# Side-chain substitutions in a minibinder against Protein ninG

The target is Protein ninG.

Target sequence: MSERSKAKKACDKAFSRFVRLSCADEFGMINCFTCDKRKMWNEVDCGHFQTRAKHSVRWLYEPENGLINASAQCKQCNMSNGGHSYQFGKKMDEVYGPNKADTVVQMSNVIHKYTIQEIRDLTSSFEARAKSMLEKY

Starting minibinder: MSRENMTPEETVREFRRLVDAATALLYLEGDEESAGLARRIRAVQREYLANYRRTGDVDEIRSFMKYLRSLVRRLRRRRAR

Here is the predicted structure of the unmutated complex.
């Protein structure tokens, strides 16, 4: 596996922890983004709206701006969500306001290539933020 | 037995026990932050037990018990100092 590919996988792992913890309440509980089932943050997946192949949004999680490409999602919804982008996108607009899903789709169509160092910097940032959140449990 | 093998009724009994232990330890801390947390834990308990009575489902209770076990362990370590 290439150095670049290893860096992307490390960033995906750190991003997943960061997103799931960001969705968790003071008890570590999340609501599955697409079915609302309540689970512990570490019992669920980091589900994606646009696929990880869309690098411009691969690590996009800015809920303060209503721009997310990922959220906490139970394993059943993540694997058997039969139009996984459709129900996810509808929930994004419900939670964050109109046209947010369409905006993320538009962002996903922009070609973006991170340098290996940029990916490593993102990884470190997600790891530090996740660690800070974990300290409250 | 392991937590995975508990019946729903056994799970609810253990849940009540864990909430009682956690809230008792929180009240012993003596500060308002701990007392507030204890009240919020009791509110979650009431909600989850109502859901269990309606559906028979204990999945959210099992998940929340993980938090409670961690909290009880932390509070007991603090007091053992």
């Amino acid at each position: 596996m290439s150095e670049r590919s290893k860096a992307k996988k490390a960033c995906d792992k750190a991003f997943s922890r960061f997103v799931r913890l960001s969705c968790a309440d003071e008890f570590g509980m999340i609501n599955c983004f697409t079915c609302d089932k309540r689970k512990m943050w570490n019992e669920v997946d980091c589900g994606h709206f646009q696929t990880r192949a869309k690098h411009s949004v691969r690590w996009l999680y800015e809920p303060e701006n209503g721009l997310i490409n990922a959220s906490a999602q139970c394993k059943q919804c993540n694997m058997s969500n039969g139009g996984h982008s459709y129900q996810f996108g509808k929930k994004m607009d419900e939670v964050y306001g109109p046209n947010k899903a369409d905006t993320v789709v538009q962002m996903s169509n922009v070609i973006h290539k991170y340098t290996i160092q940029e990916i490593r910097d993102l990884t470190s940032s997600f790891e530090a933020r996740a660690k800070s959140m974990l300290e409250k449990y | 037995m392991s937590r995975e093998n508990m019946t729903p009724e056994e799970t609810v009994r253990e849940f009540r026990r864990l909430v009682d232990a956690a809230t008792a330890l929180l009240y012993l801390e003596g500060d308002e932050e701990s007392a507030g947390l204890a009240r919020r834990i009791r509110a979650v308990q009431r909600e989850y037990l109502a859901n269990y009575r309606r559906t028979g489902d204990v999945d959210e209770i099992r998940s929340f018990m993980k938090y409670l076990r961690s909290l009880v362990r932390r509070l007991r370590r603090r007091r053992a100092r």

All structures and binding outcomes here were predicted by computation, and none was measured.

## 1. Glu60 to Phe, Phe64 to Leu, Tyr67 to Phe and Arg74 to His

This design was predicted to be a severely compromised binder relative to the baseline (the best design so far, here the starting sequence). All four positions lay on binder helix 3. Glu60 had rested against target Arg38, Phe64 against Phe27 and Met29, and Tyr67 against Phe27, while Arg74 grazed Tyr137. The new design could not be placed reliably on the target, and no single substitution could be blamed.

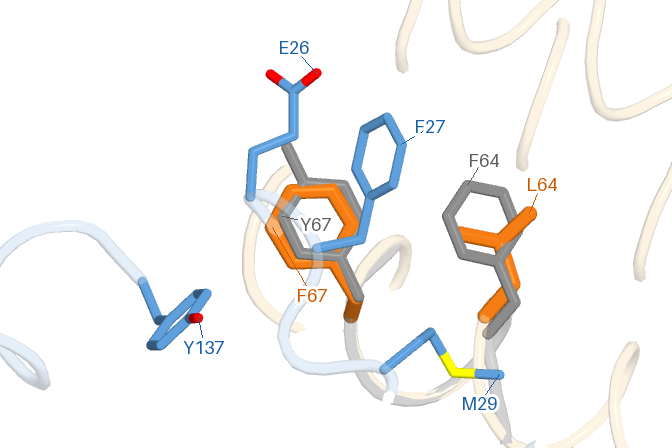
Tyr67 to Phe and Phe64 to Leu overlaid on the baseline pose near target Phe27 and Met29, with old side chains gray, new ones orange and target residues blue. Each close-up shows one of several predicted models, with close polar atoms joined by dashes; the description keeps to bonds found in a majority of the models.

## 2. Arg74 to His

With Arg74 to His alone, the predicted association deteriorated. Arginine had only just reached Tyr137, the target's C-terminal residue, and histidine made no lasting contact. A long, positively charged side chain may suit this edge of the site better than a short, mostly neutral ring.

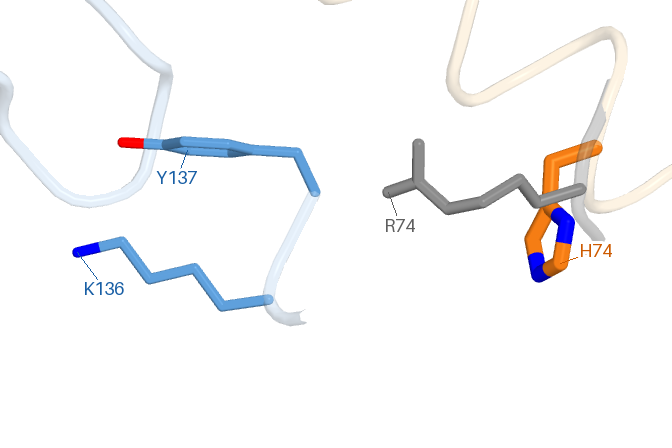
Arg74 to His beside target Lys136 and Tyr137.

## 3. Tyr48 to Lys

Changing Tyr48 to Lys on helix 2 made the predicted affinity fall sharply. The tyrosine had leaned on target Met29 and hydrogen-bonded to Arg38, both strand residues. With lysine, no dependable binding pose emerged. Losing the ring probably removed useful nonpolar surface, and a positive charge would be unwelcome beside Arg38.

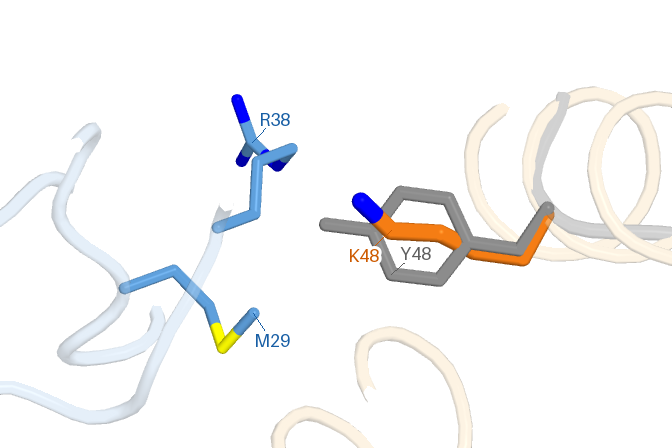
Tyr48 to Lys overlaid on the baseline pose, with target Met29 and Arg38.

## 4. Glu60 to Leu

As for Glu60 to Leu, modelled binding suffered. Leucine still lay against target Arg38, but other contacts along helix 3 disappeared: binder Ser63 with Lys39, Phe64 with Met29, and Lys66 with Met40. The acid may have helped position the helix near the basic Arg38, although it had formed no salt bridge there.

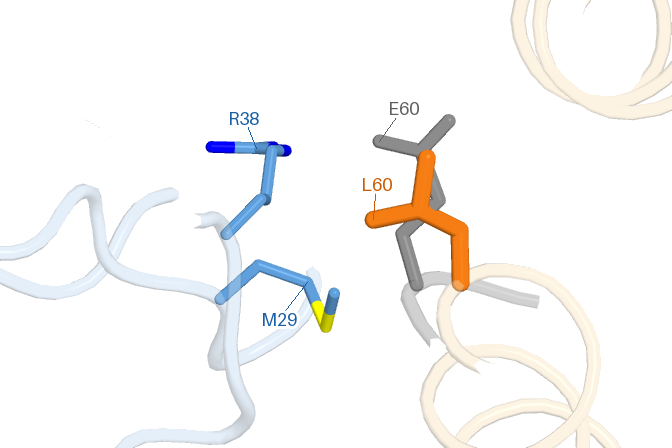
Leu replacing Glu60 near target Met29 and Arg38.

## 5. Ser70 to Leu and Arg74 to Ala

The design combining Ser70 to Leu with Arg74 to Ala was computed to be a weaker binder. Neither serine nor leucine at position 70 engaged the target consistently, and alanine gave up the light touch on target Tyr137. That echoed the histidine result, though Leu70 may also have contributed.

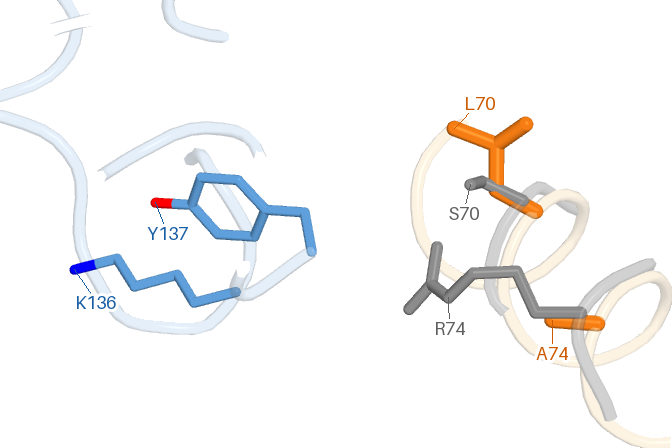
Arg74 to Ala and Ser70 to Leu, with target Lys136 and Tyr137.

## 6. Phe64 to Trp

With Phe64 to Trp, the modelled association deteriorated badly. Tryptophan kept both of phenylalanine's partners, target Phe27 and Met29, while target Met40 passed from binder Lys66 to Tyr67. So modest a rearrangement did not explain the size of the drop. Possibly the larger ring fitted poorly in a space suited to phenylalanine.

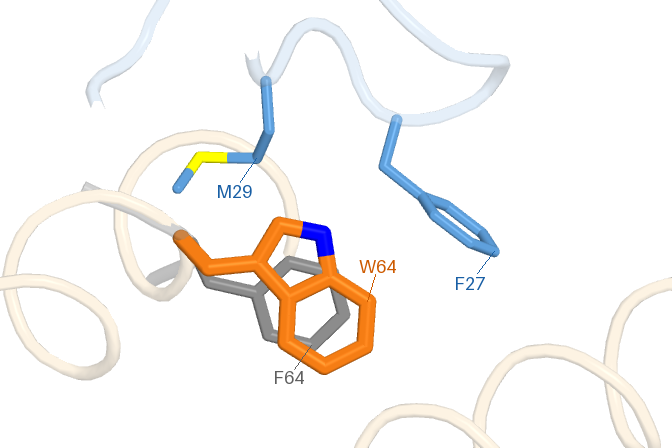
Phe64 to Trp against target Phe27 and Met29.

## 7. Ser63 to Lys

Substituting Ser63 to Lys caused a steep fall in expected affinity. The small serine had nestled against target Met29 and Lys39 and hydrogen-bonded to Glu43, on a target helix. The lysine design had no trustworthy pose. A long cation might seem a good partner for Glu43, but it probably lacked room and brought like charge close to Lys39.

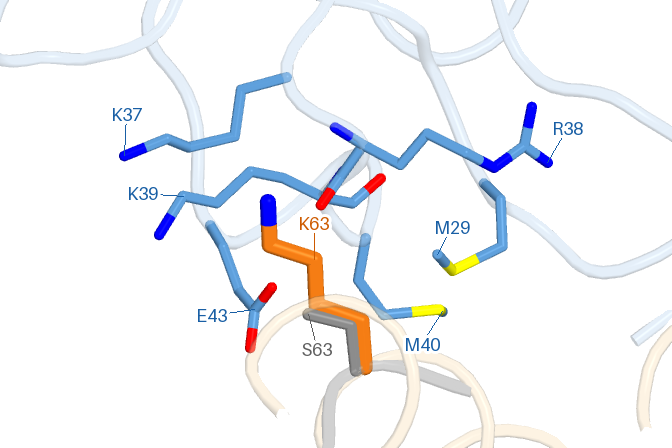
Ser63 to Lys overlaid on the baseline pose, among target Met29, Lys39 and Glu43.

## 8. Glu60 to Pro, Phe64 to Leu, Lys66 to Arg and Arg74 to Phe

Under these four substitutions, predicted binding suffered heavily. Binder Lys66 had lain along target Met40 and formed a salt bridge with Glu43. Arginine kept that charge, but the complex was too uncertain to show whether the bridge survived. Proline can disrupt a helix and Leu64 removed an aromatic partner of target Phe27, so there were several possible causes.

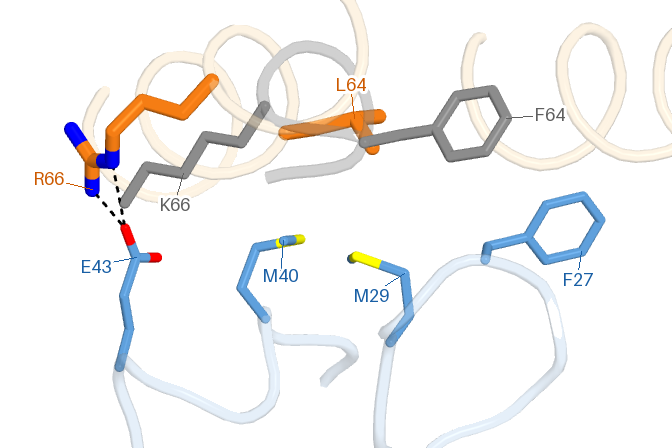
Lys66 to Arg and Phe64 to Leu, with target Phe27, Met29, Met40 and Glu43.

## 9. Tyr48 to Phe

The Tyr48 to Phe design was predicted to be an improved binder, and it became the baseline. The ring stayed against target Met29, while the hydrogen bond to Arg38 went, as did binder Ser63's contact with Met29. Lost contacts did not account for a gain, but together with the lysine result this suggested that the nonpolar ring was what mattered. A hydroxyl must shed water on binding, and its hydrogen bond may not have repaid that cost.

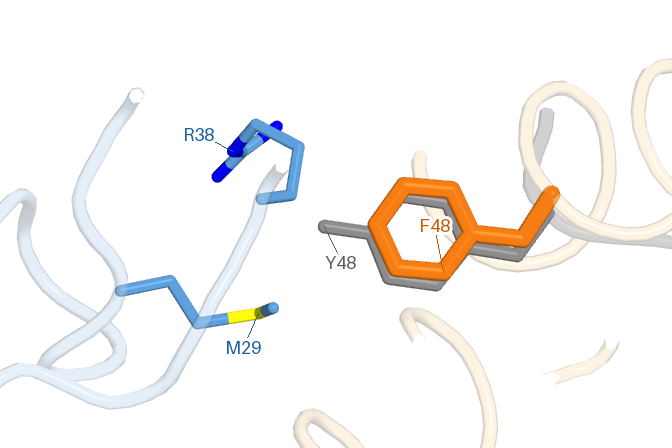
Tyr48 to Phe beside target Met29 and Arg38.

## 10. Leu37 to Arg and Val44 to Thr

With Leu37 to Arg and Val44 to Thr on helix 2, the computed association improved, and both were carried forward. Leucine had only brushed the target loop bearing Glu26 and Phe27, whereas arginine formed a salt bridge with Glu26, already a partner of binder Arg40. Threonine touched Phe27 more lightly than valine had, and binder Glu60 settled against target Arg38. The new charge pair was a plausible source of the gain, but neither substitution was tried alone.

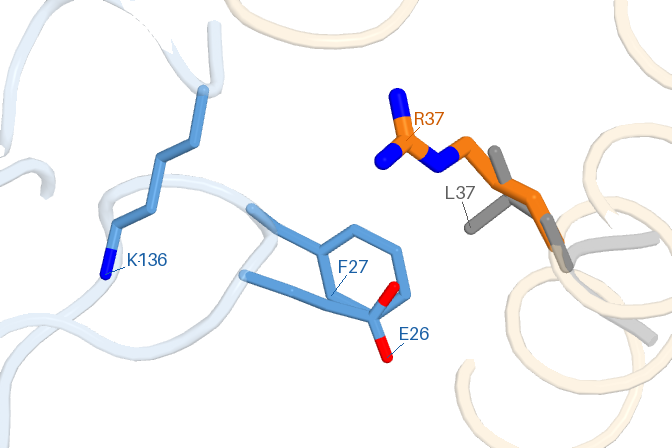
Leu37 to Arg near target Glu26 and Phe27.

## 11. Ser63 to Ala

Changing Ser63 to Ala lowered the predicted affinity. Alanine preserved the contact with target Lys39 but could not hydrogen-bond to Glu43. Unlike the hydroxyl at position 48, this one appeared to be worth keeping, so small size alone was probably not enough here.

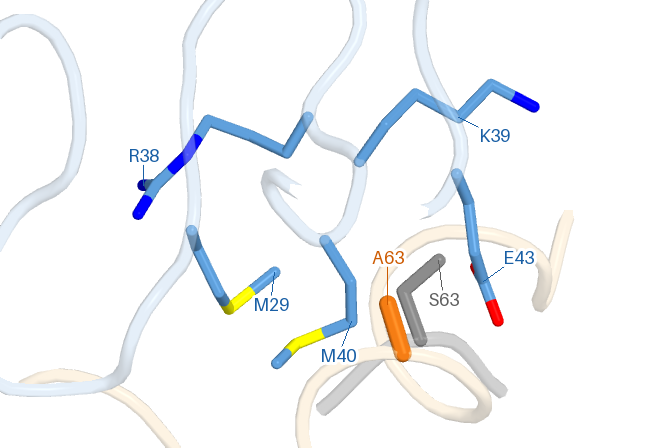
Ser63 to Ala, with target Lys39 and Glu43.

## 12. Phe48 to Tyr, Ser63 to Val, Tyr67 to Phe and Arg74 to Glu

With this set, modelled binding suffered greatly. Tyr48 recovered its hydrogen bond to target Arg38, Val63 touched Met29 and Met40 as well as Lys39, and binder Thr44 moved closer to Phe27. Against that, position 63 lost its bond to Glu43, Glu74 missed Tyr137, and binder Glu60 left Arg38. Phe67 also lacked the contact with target Met40 that Tyr67 had by then acquired. The extra nonpolar contacts apparently did not offset the combined losses.

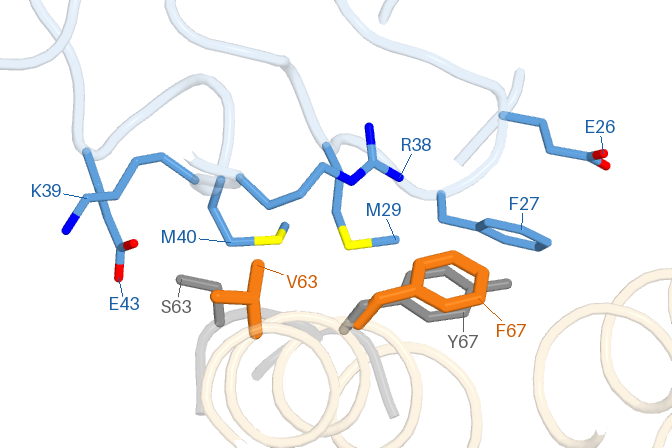
Ser63 to Val and Tyr67 to Phe near target Phe27, Met29, Met40 and Glu43.

## 13. Lys66 to Gly and Tyr67 to Phe

The design carrying Lys66 to Gly and Tyr67 to Phe was predicted to be a compromised binder. Glycine abandoned target Met40 and the salt bridge with Glu43, and Phe67 kept Phe27 but not Met40. Binder Ser63 regained target Met29, but the bridge from binder Arg37 to Glu26 disappeared. Losing both salt bridges probably hurt, and glycine may also have loosened helix 3.

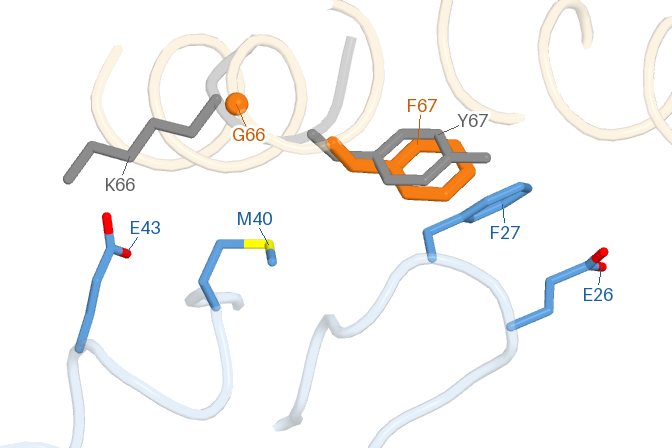
Tyr67 to Phe and Lys66 to Gly, with target Glu26, Phe27, Met40 and Glu43.

## 14. Met1 to Val, Ala24 to Glu, Leu71 to Ala and Arg74 to Lys

With these four substitutions, the predicted association improved, and all entered the baseline. Where arginine had skimmed target Tyr137, Lys74 lay against it and hydrogen-bonded to its backbone. Binder Ser63 also picked up target Met29 again. Positions 1 (the N-terminal loop), 24 (helix 1) and 71 (helix 3) had no persistent target contact before or after. Lysine offered the most direct explanation, though the others could have acted through the binder's fold.

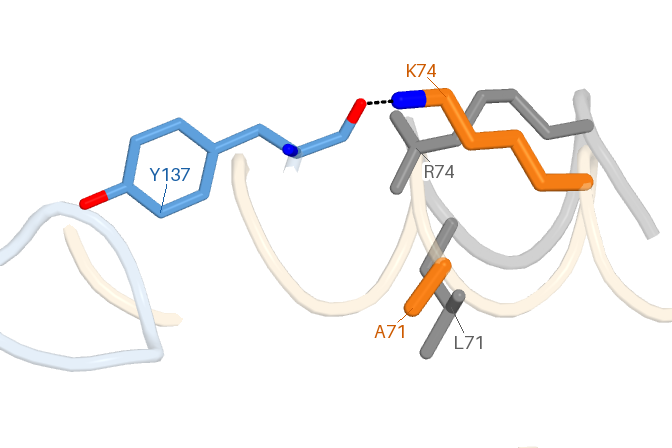
Arg74 to Lys and Leu71 to Ala, with target Tyr137.

## 15. Arg37 to Tyr and Glu47 to Arg

Pairing Arg37 to Tyr with Glu47 to Arg sent the computed affinity far down, leaving no credible pose. Tyrosine could not replace the salt bridge to target Glu26. Glu47, on helix 2, had sat at the fringe of target Arg38, so reversing its charge may have added repulsion.

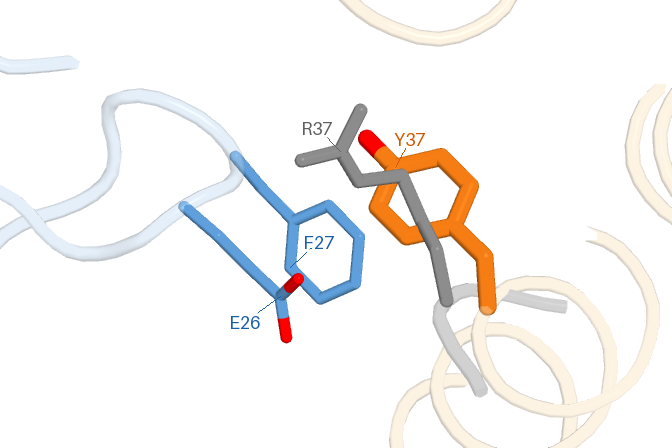
Arg37 to Tyr beside target Glu26 and Phe27.

## 16. Glu60 to Phe and Phe64 to Trp

As for Glu60 to Phe with Phe64 to Trp, expected binding suffered severely. In this baseline Glu60 only grazed target Met29 and Arg38, while Phe64 still bridged Phe27 and Met29. The bulkier pair gave no well-defined complex, consistent with the earlier cost of Trp64 alone.

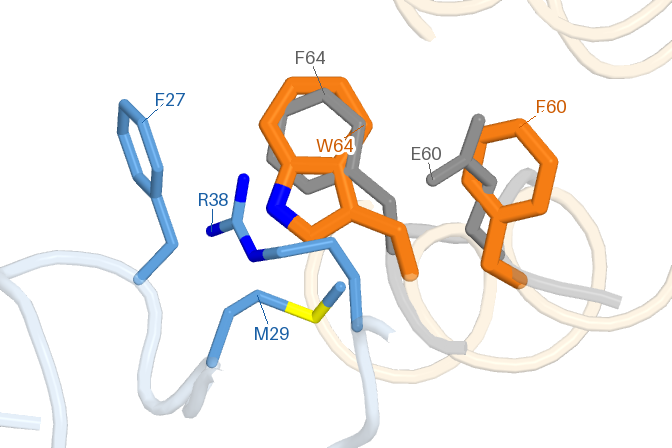
Phe64 to Trp and Glu60 to Phe overlaid on the baseline pose, with target Phe27, Met29 and Arg38.

## 17. Arg37 to His and Arg40 to Met

The design with Arg37 to His and Arg40 to Met was predicted to be a much poorer binder. Both arginines had formed salt bridges with target Glu26, and Arg40 had also rested against it. Neutral methionine and weakly basic histidine would offer that acid little charge compensation, which may be why the binder's placement became uncertain.

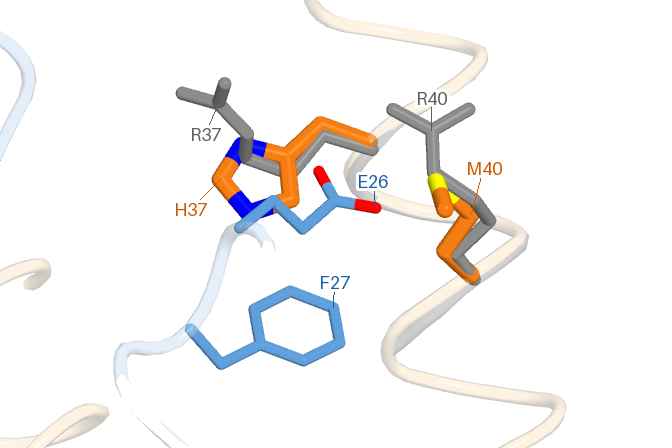
Arg40 to Met and Arg37 to His overlaid on the baseline pose, near target Glu26 and Phe27.

## 18. Ile41 to Val and Phe64 to Leu

With Ile41 to Val and Phe64 to Leu, the modelled association deteriorated sharply, and no reliable pose remained. Ile41 on helix 2 and Phe64 on helix 3 had both pressed against target Phe27. The replacements stayed hydrophobic but were smaller, suggesting that this ring needed closely fitting partners.

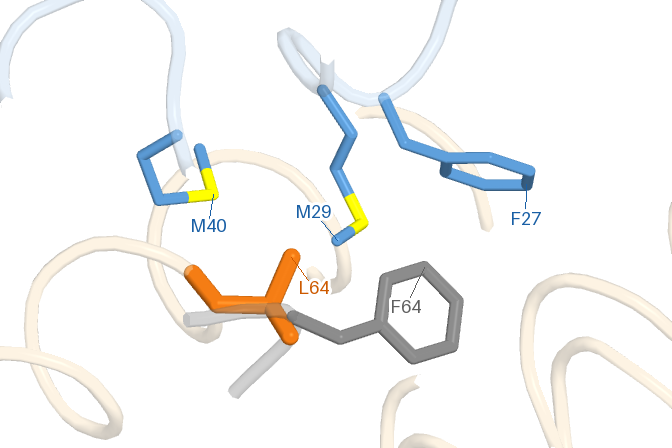
Phe64 to Leu, with target Phe27, Met29 and Met40.

## 19. Arg37 to Asp and Glu47 to Gln

Changing Arg37 to Asp and Glu47 to Gln produced a large fall in predicted affinity, with no convincing complex. Aspartate put a negative charge where arginine had paired with target Glu26, and glutamine removed one from beside Arg38. Both plausibly worsened the electrostatic match, but their effects could not be separated.

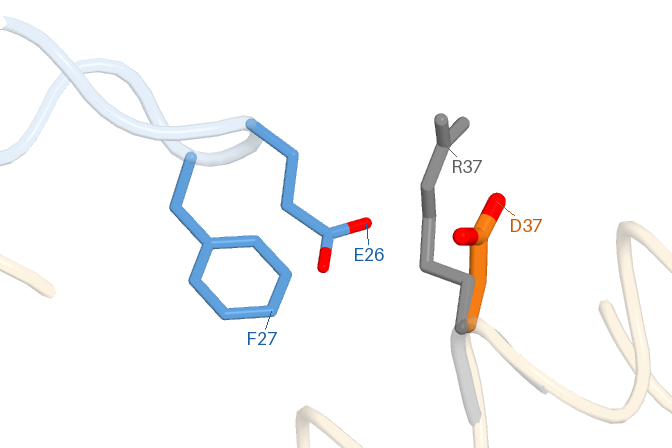
Arg37 to Asp overlaid on the baseline pose, beside target Glu26 and Phe27.

## The resulting design and the target's preferences

Design 14 was the best overall, with a confidently modelled interface and far better predicted binding than the start. It carried Met1 to Val, Ala24 to Glu, Leu37 to Arg, Val44 to Thr, Tyr48 to Phe, Leu71 to Ala and Arg74 to Lys.

Final sequence: VSRENMTPEETVREFRRLVDAATELLYLEGDEESAGRARRIRATQREFLANYRRTGDVDEIRSFMKYLRSAVRKLRRRRAR

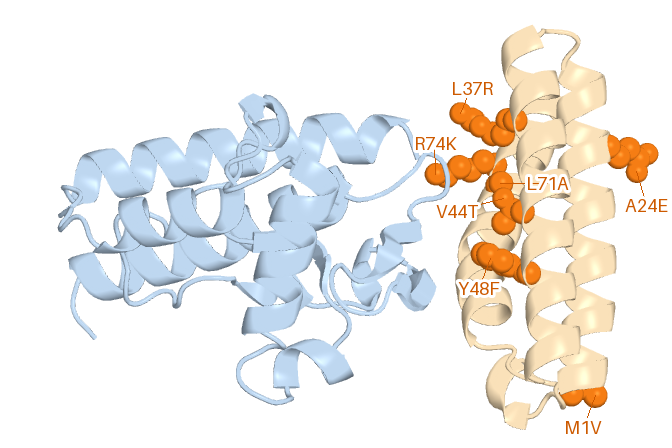
The final complex, with the target pale blue, the binder pale orange and side chains that differ from the start as orange spheres.

The predictions favored a closely fitted hydrophobic center on binder helices 2 and 3. Ile41, Phe64 and Tyr67 gathered around target Phe27, Phe48 and Phe64 covered Met29, and Tyr67 also reached Met40. At position 48, phenylalanine was preferred to tyrosine.

Around that center they favored matched polar partners: binder Arg37 and Arg40 for target Glu26, a small hydroxyl at 63 and Lys66 for Glu43, and a long cation at 74 for Tyr137, with lysine in the best design. Near target Arg38, glutamate at 60 did better than leucine.

Single substitutions argued against lysine at 48 or 63, alanine at 63, tryptophan at 64 and histidine at 74. Combined substitutions argued, less conclusively, against shrinking the side chains around target Phe27 or removing the positive charges facing Glu26 and Glu43.